The target is alkyl hydroperoxide reductase from Flavobacteriaceae.

Target sequence: MLKKFLYILFVVSLTVQAQKTTFSKEALEEKMTAIDGSEITFGNILKKYEGKVIVLDIWASWCSDCIKGMPKVKKLQEAYKNSNTVFVFMSLDRAKDSWKKGIERFSVIGEHYFIDAGWKPSAFCKDIELDWIPRYMIIDKTGKIAYYKAIKANDEQFINYLKSLQ

Starting minibinder sequence: GFDLTDEQWDEFYRLAHELMRLYREQNGYDSDDALMYAFFKEYFERNGLSDEEFDLFWALFNEYFR

Backbone model:
């Protein structure tokens, strides 16, 4: 009797847990570098693309798994080239030269930003509980997190959800 | 902190990410400090990297990757 009661409480607790749909204030206020060298907050990056579905790709030029995944990302970009979808790449490179050379070498097409704070100190990376790259997210047209975590660009649930937001 | 150049940081992250992938491939996703230490230490020894290089790597890994 007592074990069944505790099991029910545990199961109910798990089913009430809310999905994360917003970024923290600290993440939104984090300063990053745009590809042109200008400073921009993550919150203003989201505002720049307000009204578009954002596919967020957190990567680095040193990340072999990220580079191996780029053909699958490019396949998605082709599929959505005529839609109101933008691909935003957030780099965890530490050297800006490596970041820019990586974009060129691997032909990474899209909107590019640099996470100046680095992985561990970044409030953005902490807010999304970033423990591995590549990491993919979908942000809806209103700036809310629509898909929290994918680790492969060809993940079926991720692809289906992106399609559903069109 | 640690006084690394940006390029040295990129090489650290490249190695940490690669070693963690290799570790997970053989040992799964649940971390064990002693097992990770032994796995990474053996990798350094096989590749001719010094104990001093490993000690720095292990310190950086625990603070900046893990």
């Amino acid at each position: 009797m007592l074990k069944k009661f505790l099991y029910i409480l545990f199961v109910v607790s798990l089913t009430v847990q809310a999905q994360k749909t917003t970024f923290s204030k600290e993440a939104l206020e984090e300063k990053m570098t745009a590809i042109d060298g200008s400073e921009i907050t993550f919150g203003n990056i989201l505002k720049k693309y307000e009204g578009k579905v954002i596919v967020l790709d957190i990567w680095a030029s040193w990340c072999s798994d990220c580079i191996k995944g780029m053909p699958k990302v490019k396949k998605l970009q082709e599929a959505y080239k005529n839609s109101n979808t933008v691909f935003v790449f957030m780099s965890l490179d530490r050297a800006k030269d490596s970041w820019k050379k990586g974009i060129e070498r691997f032909s990474v097409i899209g909107e590019h930003y640099f996470i100046d704070a680095g992985w561990k100190p970044s409030a953005f990376c902490k807010d999304i509980e970033l423990d591995w790259i590549p990491r993919y997210m979908i942000i809806d047209k209103t700036g809310k997190i629509a898909y929290y975590k994918a680790i492969k660009a060809n993940d079926e649930q991720f692809i289906n959800y992106l399609k559903s937001l069109q | 902190g640690f006084d690394l150049t940006d390029e040295q940081w990129d090489e650290f992250y490249r190695l940490a990410h690669e070693l963690m992938r290799l570790y997970r491939e053989q040992n799964g996703y649940d971390s064990d400090d002693a097992l990770m230490y032994a796995f990474f230490k053996e990798y350094f020894e096989r590749n001719g990297l010094s104990d001093e290089e490993f000690d720095l790597f292990w310190a950086l890994f625990n603070e900046y990757f893990r």

All structures and binding effects described here are computational predictions, not measurements.

What happens when the binder takes Glu7Pro and Tyr13His in helix 1 and Phe65Ile in helix 3? The candidate ranks far lower than the start and has no reliable bound pose. Tyr13 and Phe65 originally cover the target's Trp62, Arg94, Trp119 and Trp132 between them. Smaller side chains probably cover these less well, and proline may distort the helix.

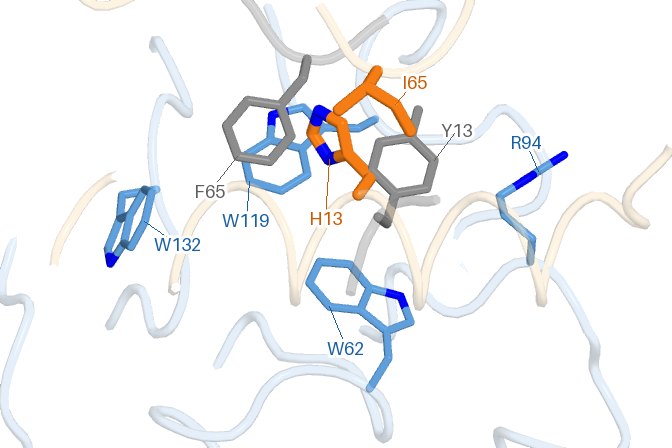
Tyr13His and Phe65Ile near target Trp62, Arg94, Trp119 and Trp132, with old side chains gray, new ones orange and target residues blue. These views use one predicted model apiece and draw its polar contacts as dashes; the discussion ignores those that don't recur across predictions.

How does the starting design respond to Arg14Gln and Glu18Lys, both in helix 1? It is predicted to bind much more weakly. Glutamine may lose the packing of Arg14 against target Trp62, while Glu18 only grazes target Ser64. The new contacts are uncertain.

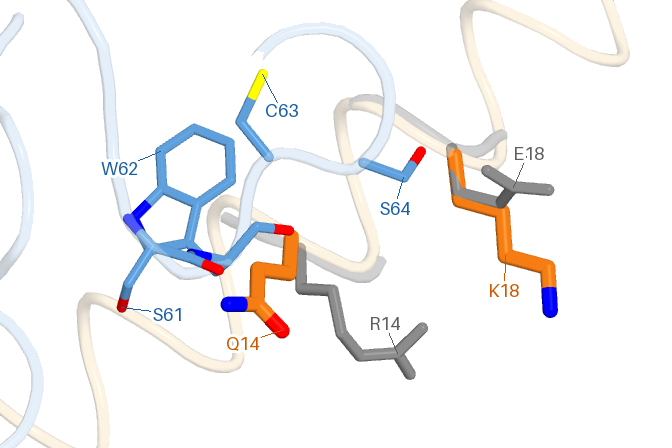
Arg14Gln and Glu18Lys beside target Trp62 and Ser64.

What about Tyr13Arg with Tyr64Glu and Phe65Tyr in helix 3? The set is predicted to be strongly deleterious, and the binder cannot be placed with confidence. Arginine would put a positive charge where Tyr13 rests against target Arg94, so repulsion is one possible cause.

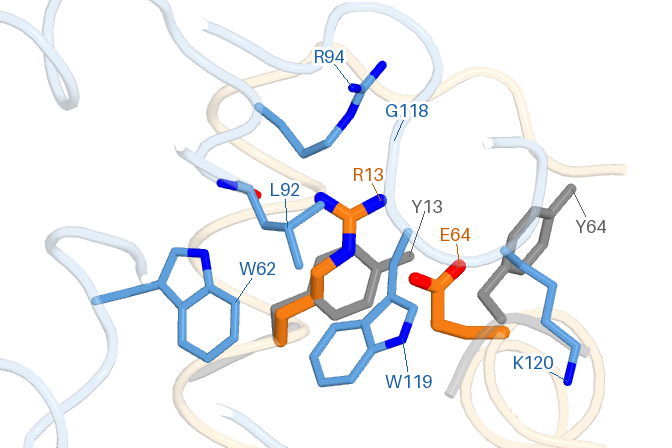
Tyr13Arg and Tyr64Glu with target Trp62, Arg94, Trp119 and Lys120.

Where do Asp6Glu, Asp10Pro and Tyr64Ala leave the design? It ranks far lower, with no dependable pose. In helix 1, Asp10 hydrogen-bonds to the backbone of target Arg94 and Ala95. A proline side chain cannot do this and tends to disrupt helices, which may explain part of the loss.

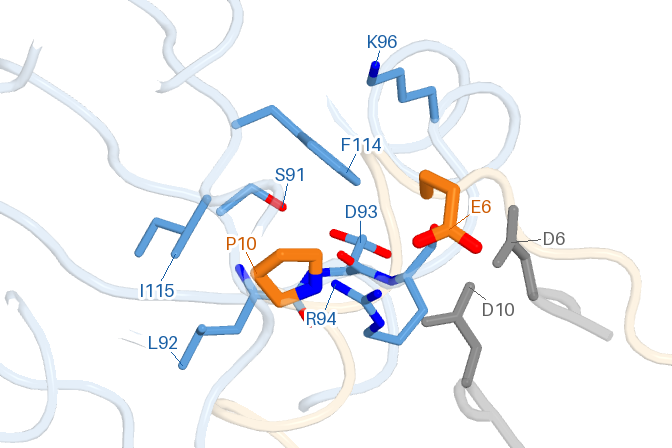
Asp10Pro and Asp6Glu near target Asp93, Arg94 and Lys96.

What follows from Asp10Tyr together with Glu63Arg in helix 3? The pair is predicted to diminish binding sharply. The pose is unresolved, but tyrosine may be too bulky beside target Asp93 and Arg94. Arginine also reverses a charge that lightly touches target Lys120.

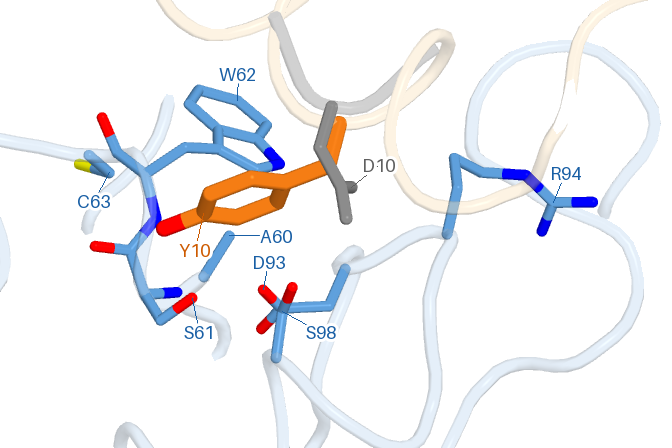
Asp10Tyr among target Trp62, Asp93, Arg94 and Ser98.

How do Glu7Leu and Phe65His compare with the start? This candidate ranks lower. Leu7 gains packing on target Ala95, but His65 only brushes target Trp132, whereas Phe65 lies against both Trp119 and Trp132. Binder His17 also loses its packing on target Asp65. The losses appear to outweigh the gain.

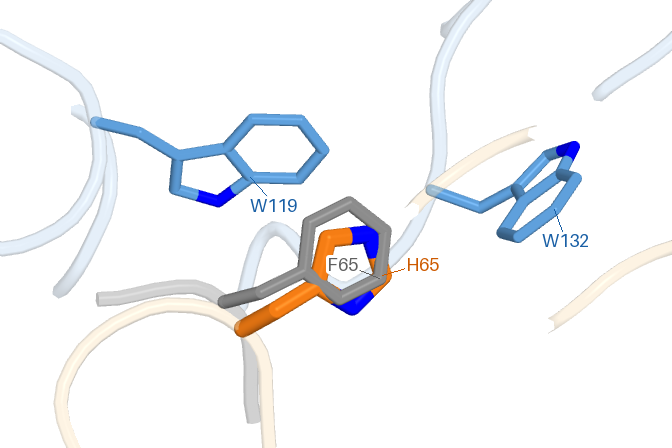
Phe65His beside target Trp119 and Trp132.

What is the effect of Asp6Glu, Tyr13Leu and, at the binder's tail, Arg66Asn? Predicted binding is much weaker, and no clear pose emerges. Leucine is hydrophobic but lacks the flat ring that Tyr13 presents to target Trp62, Arg94 and Trp119, so shape may matter here.

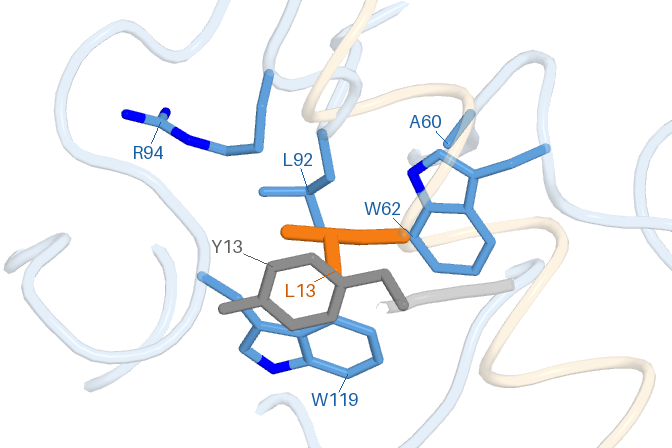
Tyr13Leu near target Trp62, Arg94 and Trp119.

What do His17Tyr and Asn27His in helix 1 do alongside Glu63Lys? They are predicted to boost binding, and all three carry forward into the best design so far. Tyr17 keeps the histidine's packing on target Trp62, Asp65 and Trp132 and its hydrogen bond to the Ile133 backbone. It adds packing on target Cys63 and hydrogen bonds to Asp65 and Trp132. Neither His27 nor Lys63 touches the target steadily, so the longer, hydroxyl-bearing side chain is the likeliest contributor, though it is not tested alone.

Other contacts shift too. Binder Asp10 and Glu18 gain hydrogen bonds to target Ser98 and Ser64, respectively, and Phe65 reaches target Trp62. Binder Asp6 and Asp10 lose some packing.

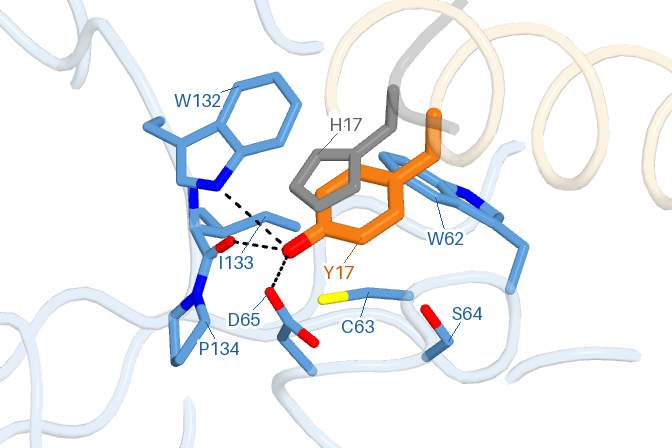
His17Tyr among target Trp62, Cys63, Asp65, Trp132 and Ile133.

How does this new design fare with Arg21Met and Arg24Lys in helix 1, plus Arg66Glu? It ranks far lower, and its placement is uncertain. Arg21 and Arg24 both lie against target Trp132. Neither replacement has arginine's flat guanidinium group, which may suit the tryptophan ring.

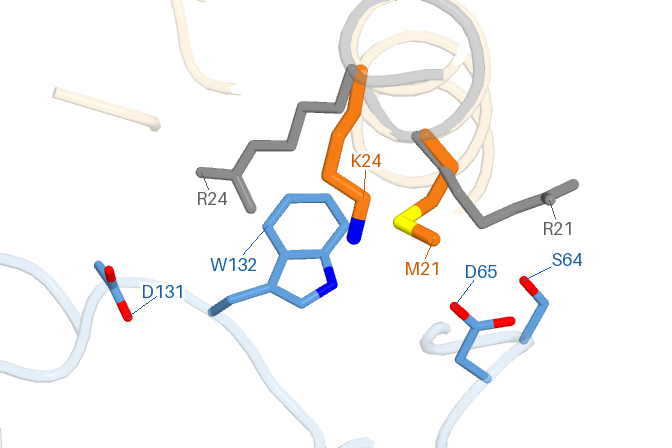
Arg21Met and Arg24Lys near target Asp65, Asp131 and Trp132.

What if the changes are Tyr13Gln, Glu18Leu and Arg66Glu? The candidate is predicted to bind far more weakly than the best design so far, with no trustworthy pose. Glutamine removes a ring from beside target Trp62 and Arg94, and leucine cannot keep the hydrogen bond from Glu18 to target Ser64. Either could contribute.

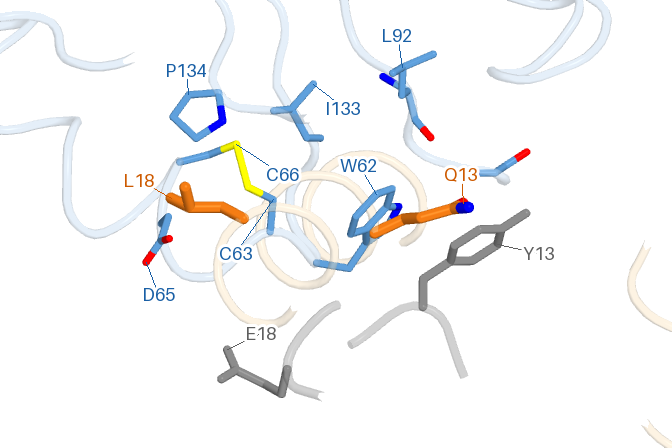
Tyr13Gln and Glu18Leu with target Trp62, Asp65 and Arg94.

What comes of Asp10Ser, Tyr17Phe and Arg24Trp? Together they are predicted to be highly deleterious. Phenylalanine lacks the hydroxyl that lets Tyr17 hydrogen-bond around target Asp65, Trp132 and Ile133. This fits a role for that group, but the companion changes and an unsettled pose leave the cause open.

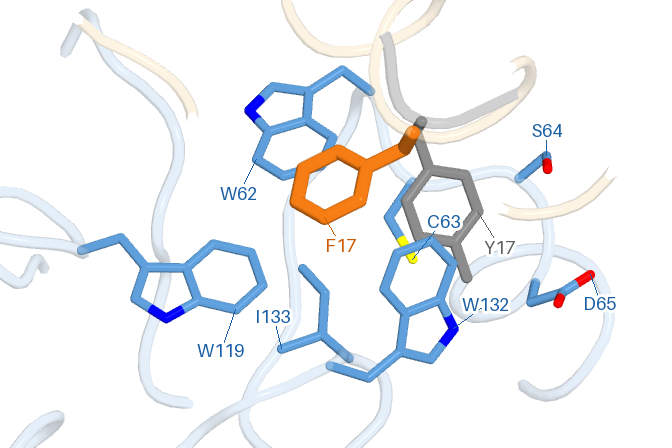
Tyr17Phe beside target Trp62, Asp65, Trp132 and Ile133.

Where does a candidate with Asp10Thr and Tyr13Met stand? It ranks far below the best design so far. Thr10 only skims target Trp62 and Ser98, losing the aspartate's hydrogen bond to the latter. Met13 keeps the tyrosine's contact with target Trp62 but not with Arg94. Binder Trp9 gains packing on Trp62 as Phe65 loses it, an exchange that apparently does not compensate.

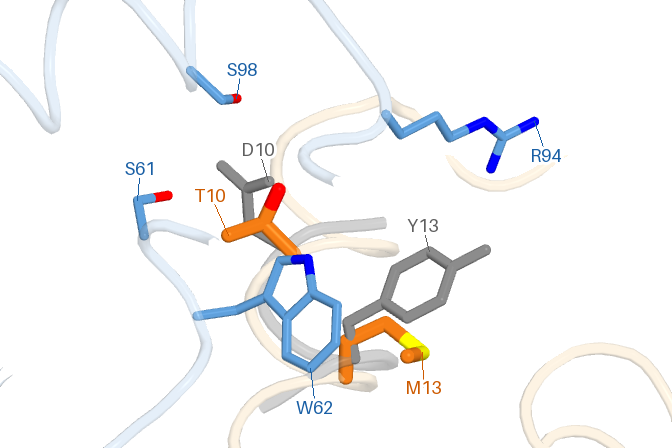
Asp10Thr and Tyr13Met near target Trp62, Arg94 and Ser98.

How do Tyr13Phe, Arg21Gln and Arg24Val affect the design? They are predicted to diminish binding greatly, leaving no well-defined pose. Position 13 keeps its ring but loses its hydroxyl, while both arginines against target Trp132 give way to shorter residues. Reduced coverage of that tryptophan is a plausible cause.

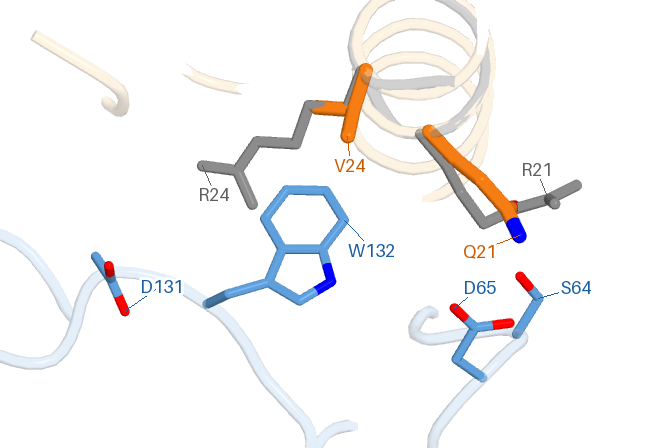
Arg21Gln and Arg24Val beside target Asp65, Asp131 and Trp132.

What results from Trp9Arg in helix 1 with Tyr13Gln and Arg66Trp? The candidate ranks much lower. Arg9 still contacts target Arg94 but brings a like charge close to it, and Gln13 holds only target Trp62. Trp66 trades a backbone hydrogen bond to target Lys120 for packing on Trp119 and Asp131. Meanwhile, binder Phe65 loses its packing on target Trp62 and Trp132, so the new contacts seem to come at the expense of existing ones.

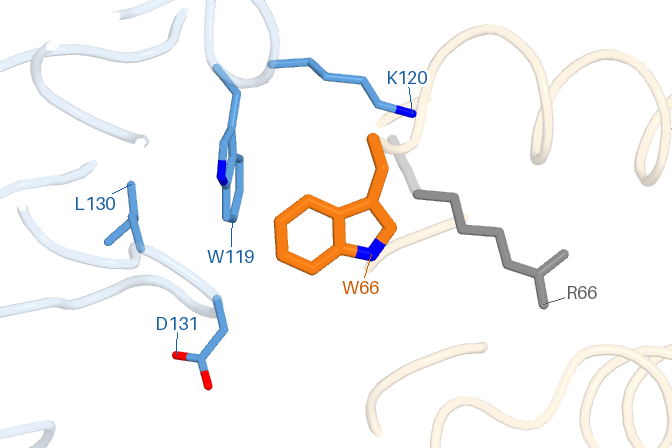
Arg66Trp with target Trp119, Lys120 and Asp131.

What about combining Tyr13Phe, Arg14His and Phe65Leu? Much weaker binding is predicted, and the new contacts cannot be assigned. Leucine removes the ring that Phe65 sets against target Trp62 and Trp132, which may be costly, although the changes in helix 1 could matter as much.

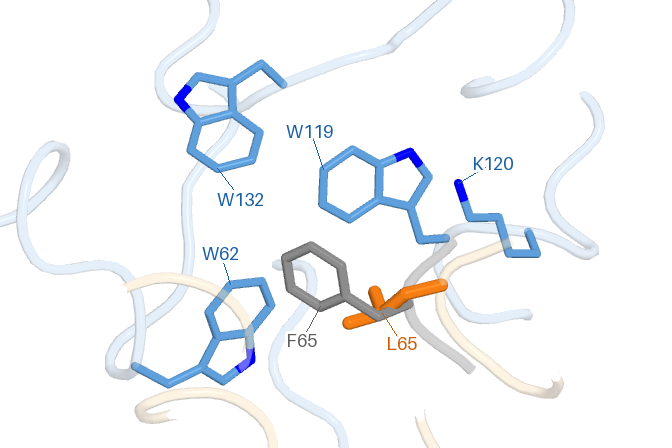
Phe65Leu near target Trp62, Trp119 and Trp132.

How does the design take Arg21Lys, Arg24Leu and Arg66Met? The combination is predicted to be very deleterious and yields no convincing pose. Keeping a positive charge at position 21 is not enough in this set, perhaps because the arginine packing on target Trp132 is again removed.

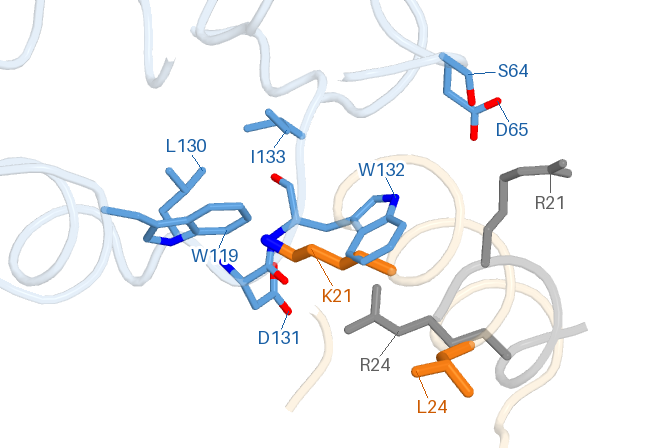
Arg21Lys and Arg24Leu among target Asp65, Asp131 and Trp132.

What happens with Glu18Asp and Phe65Trp? The candidate is predicted to bind more tightly than the best design so far, and both changes are kept. The shorter Asp18 preserves the hydrogen bond to target Ser64. Trp65 retains the packing on target Trp62 and Trp132 and adds a hydrogen bond from its own backbone to target Lys120, while binder Asp6 loses its packing on target Ala95. The larger ring may seat the end of helix 3 better, but neither change is tested separately.

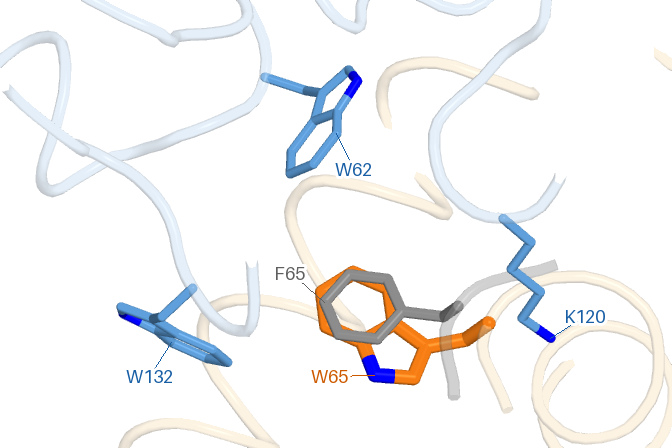
Phe65Trp beside target Trp62, Lys120 and Trp132.

The best design overall carries His17Tyr, Glu18Asp, Asn27His, Glu63Lys and Phe65Trp: GFDLTDEQWDEFYRLAYDLMRLYREQHGYDSDDALMYAFFKEYFERNGLSDEEFDLFWALFNKYWR

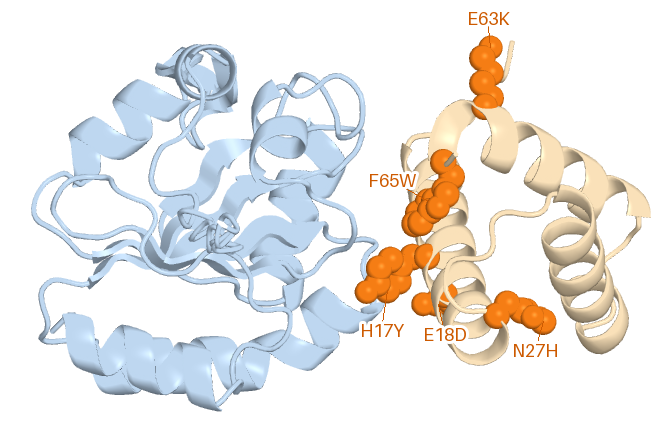
The final complex, with the target pale blue, the binder pale orange and side chains that differ from the start as orange spheres.

Against this target, the predictions favor a binder that covers Trp62 and Trp132 with broad side chains and places hydrogen bonds around them. On the binder, that means tyrosine at 17, offering both a ring and a hydroxyl, and tryptophan at 65, reaching both target tryptophans. Binder Trp9 and Tyr13 cover target Arg94, Tyr13 and Arg14 meet target Trp62, and Met20, Arg21 and Arg24 lie against target Trp132. Polar support comes from Asp10 and Asp18, which hydrogen-bond to target Ser98 and Ser64, and from the salt bridge between Arg21 and target Asp65. The binder's backbone at 65 and 66 engages target Lys120.

The predictions disfavor candidates that put proline in helix 1, place positive charge beside target Arg94, shrink the side chain at 65, or replace Asp10, Tyr13 or the arginines at 14, 21 and 24. Because every candidate combines changes, these preferences for single positions remain inferences.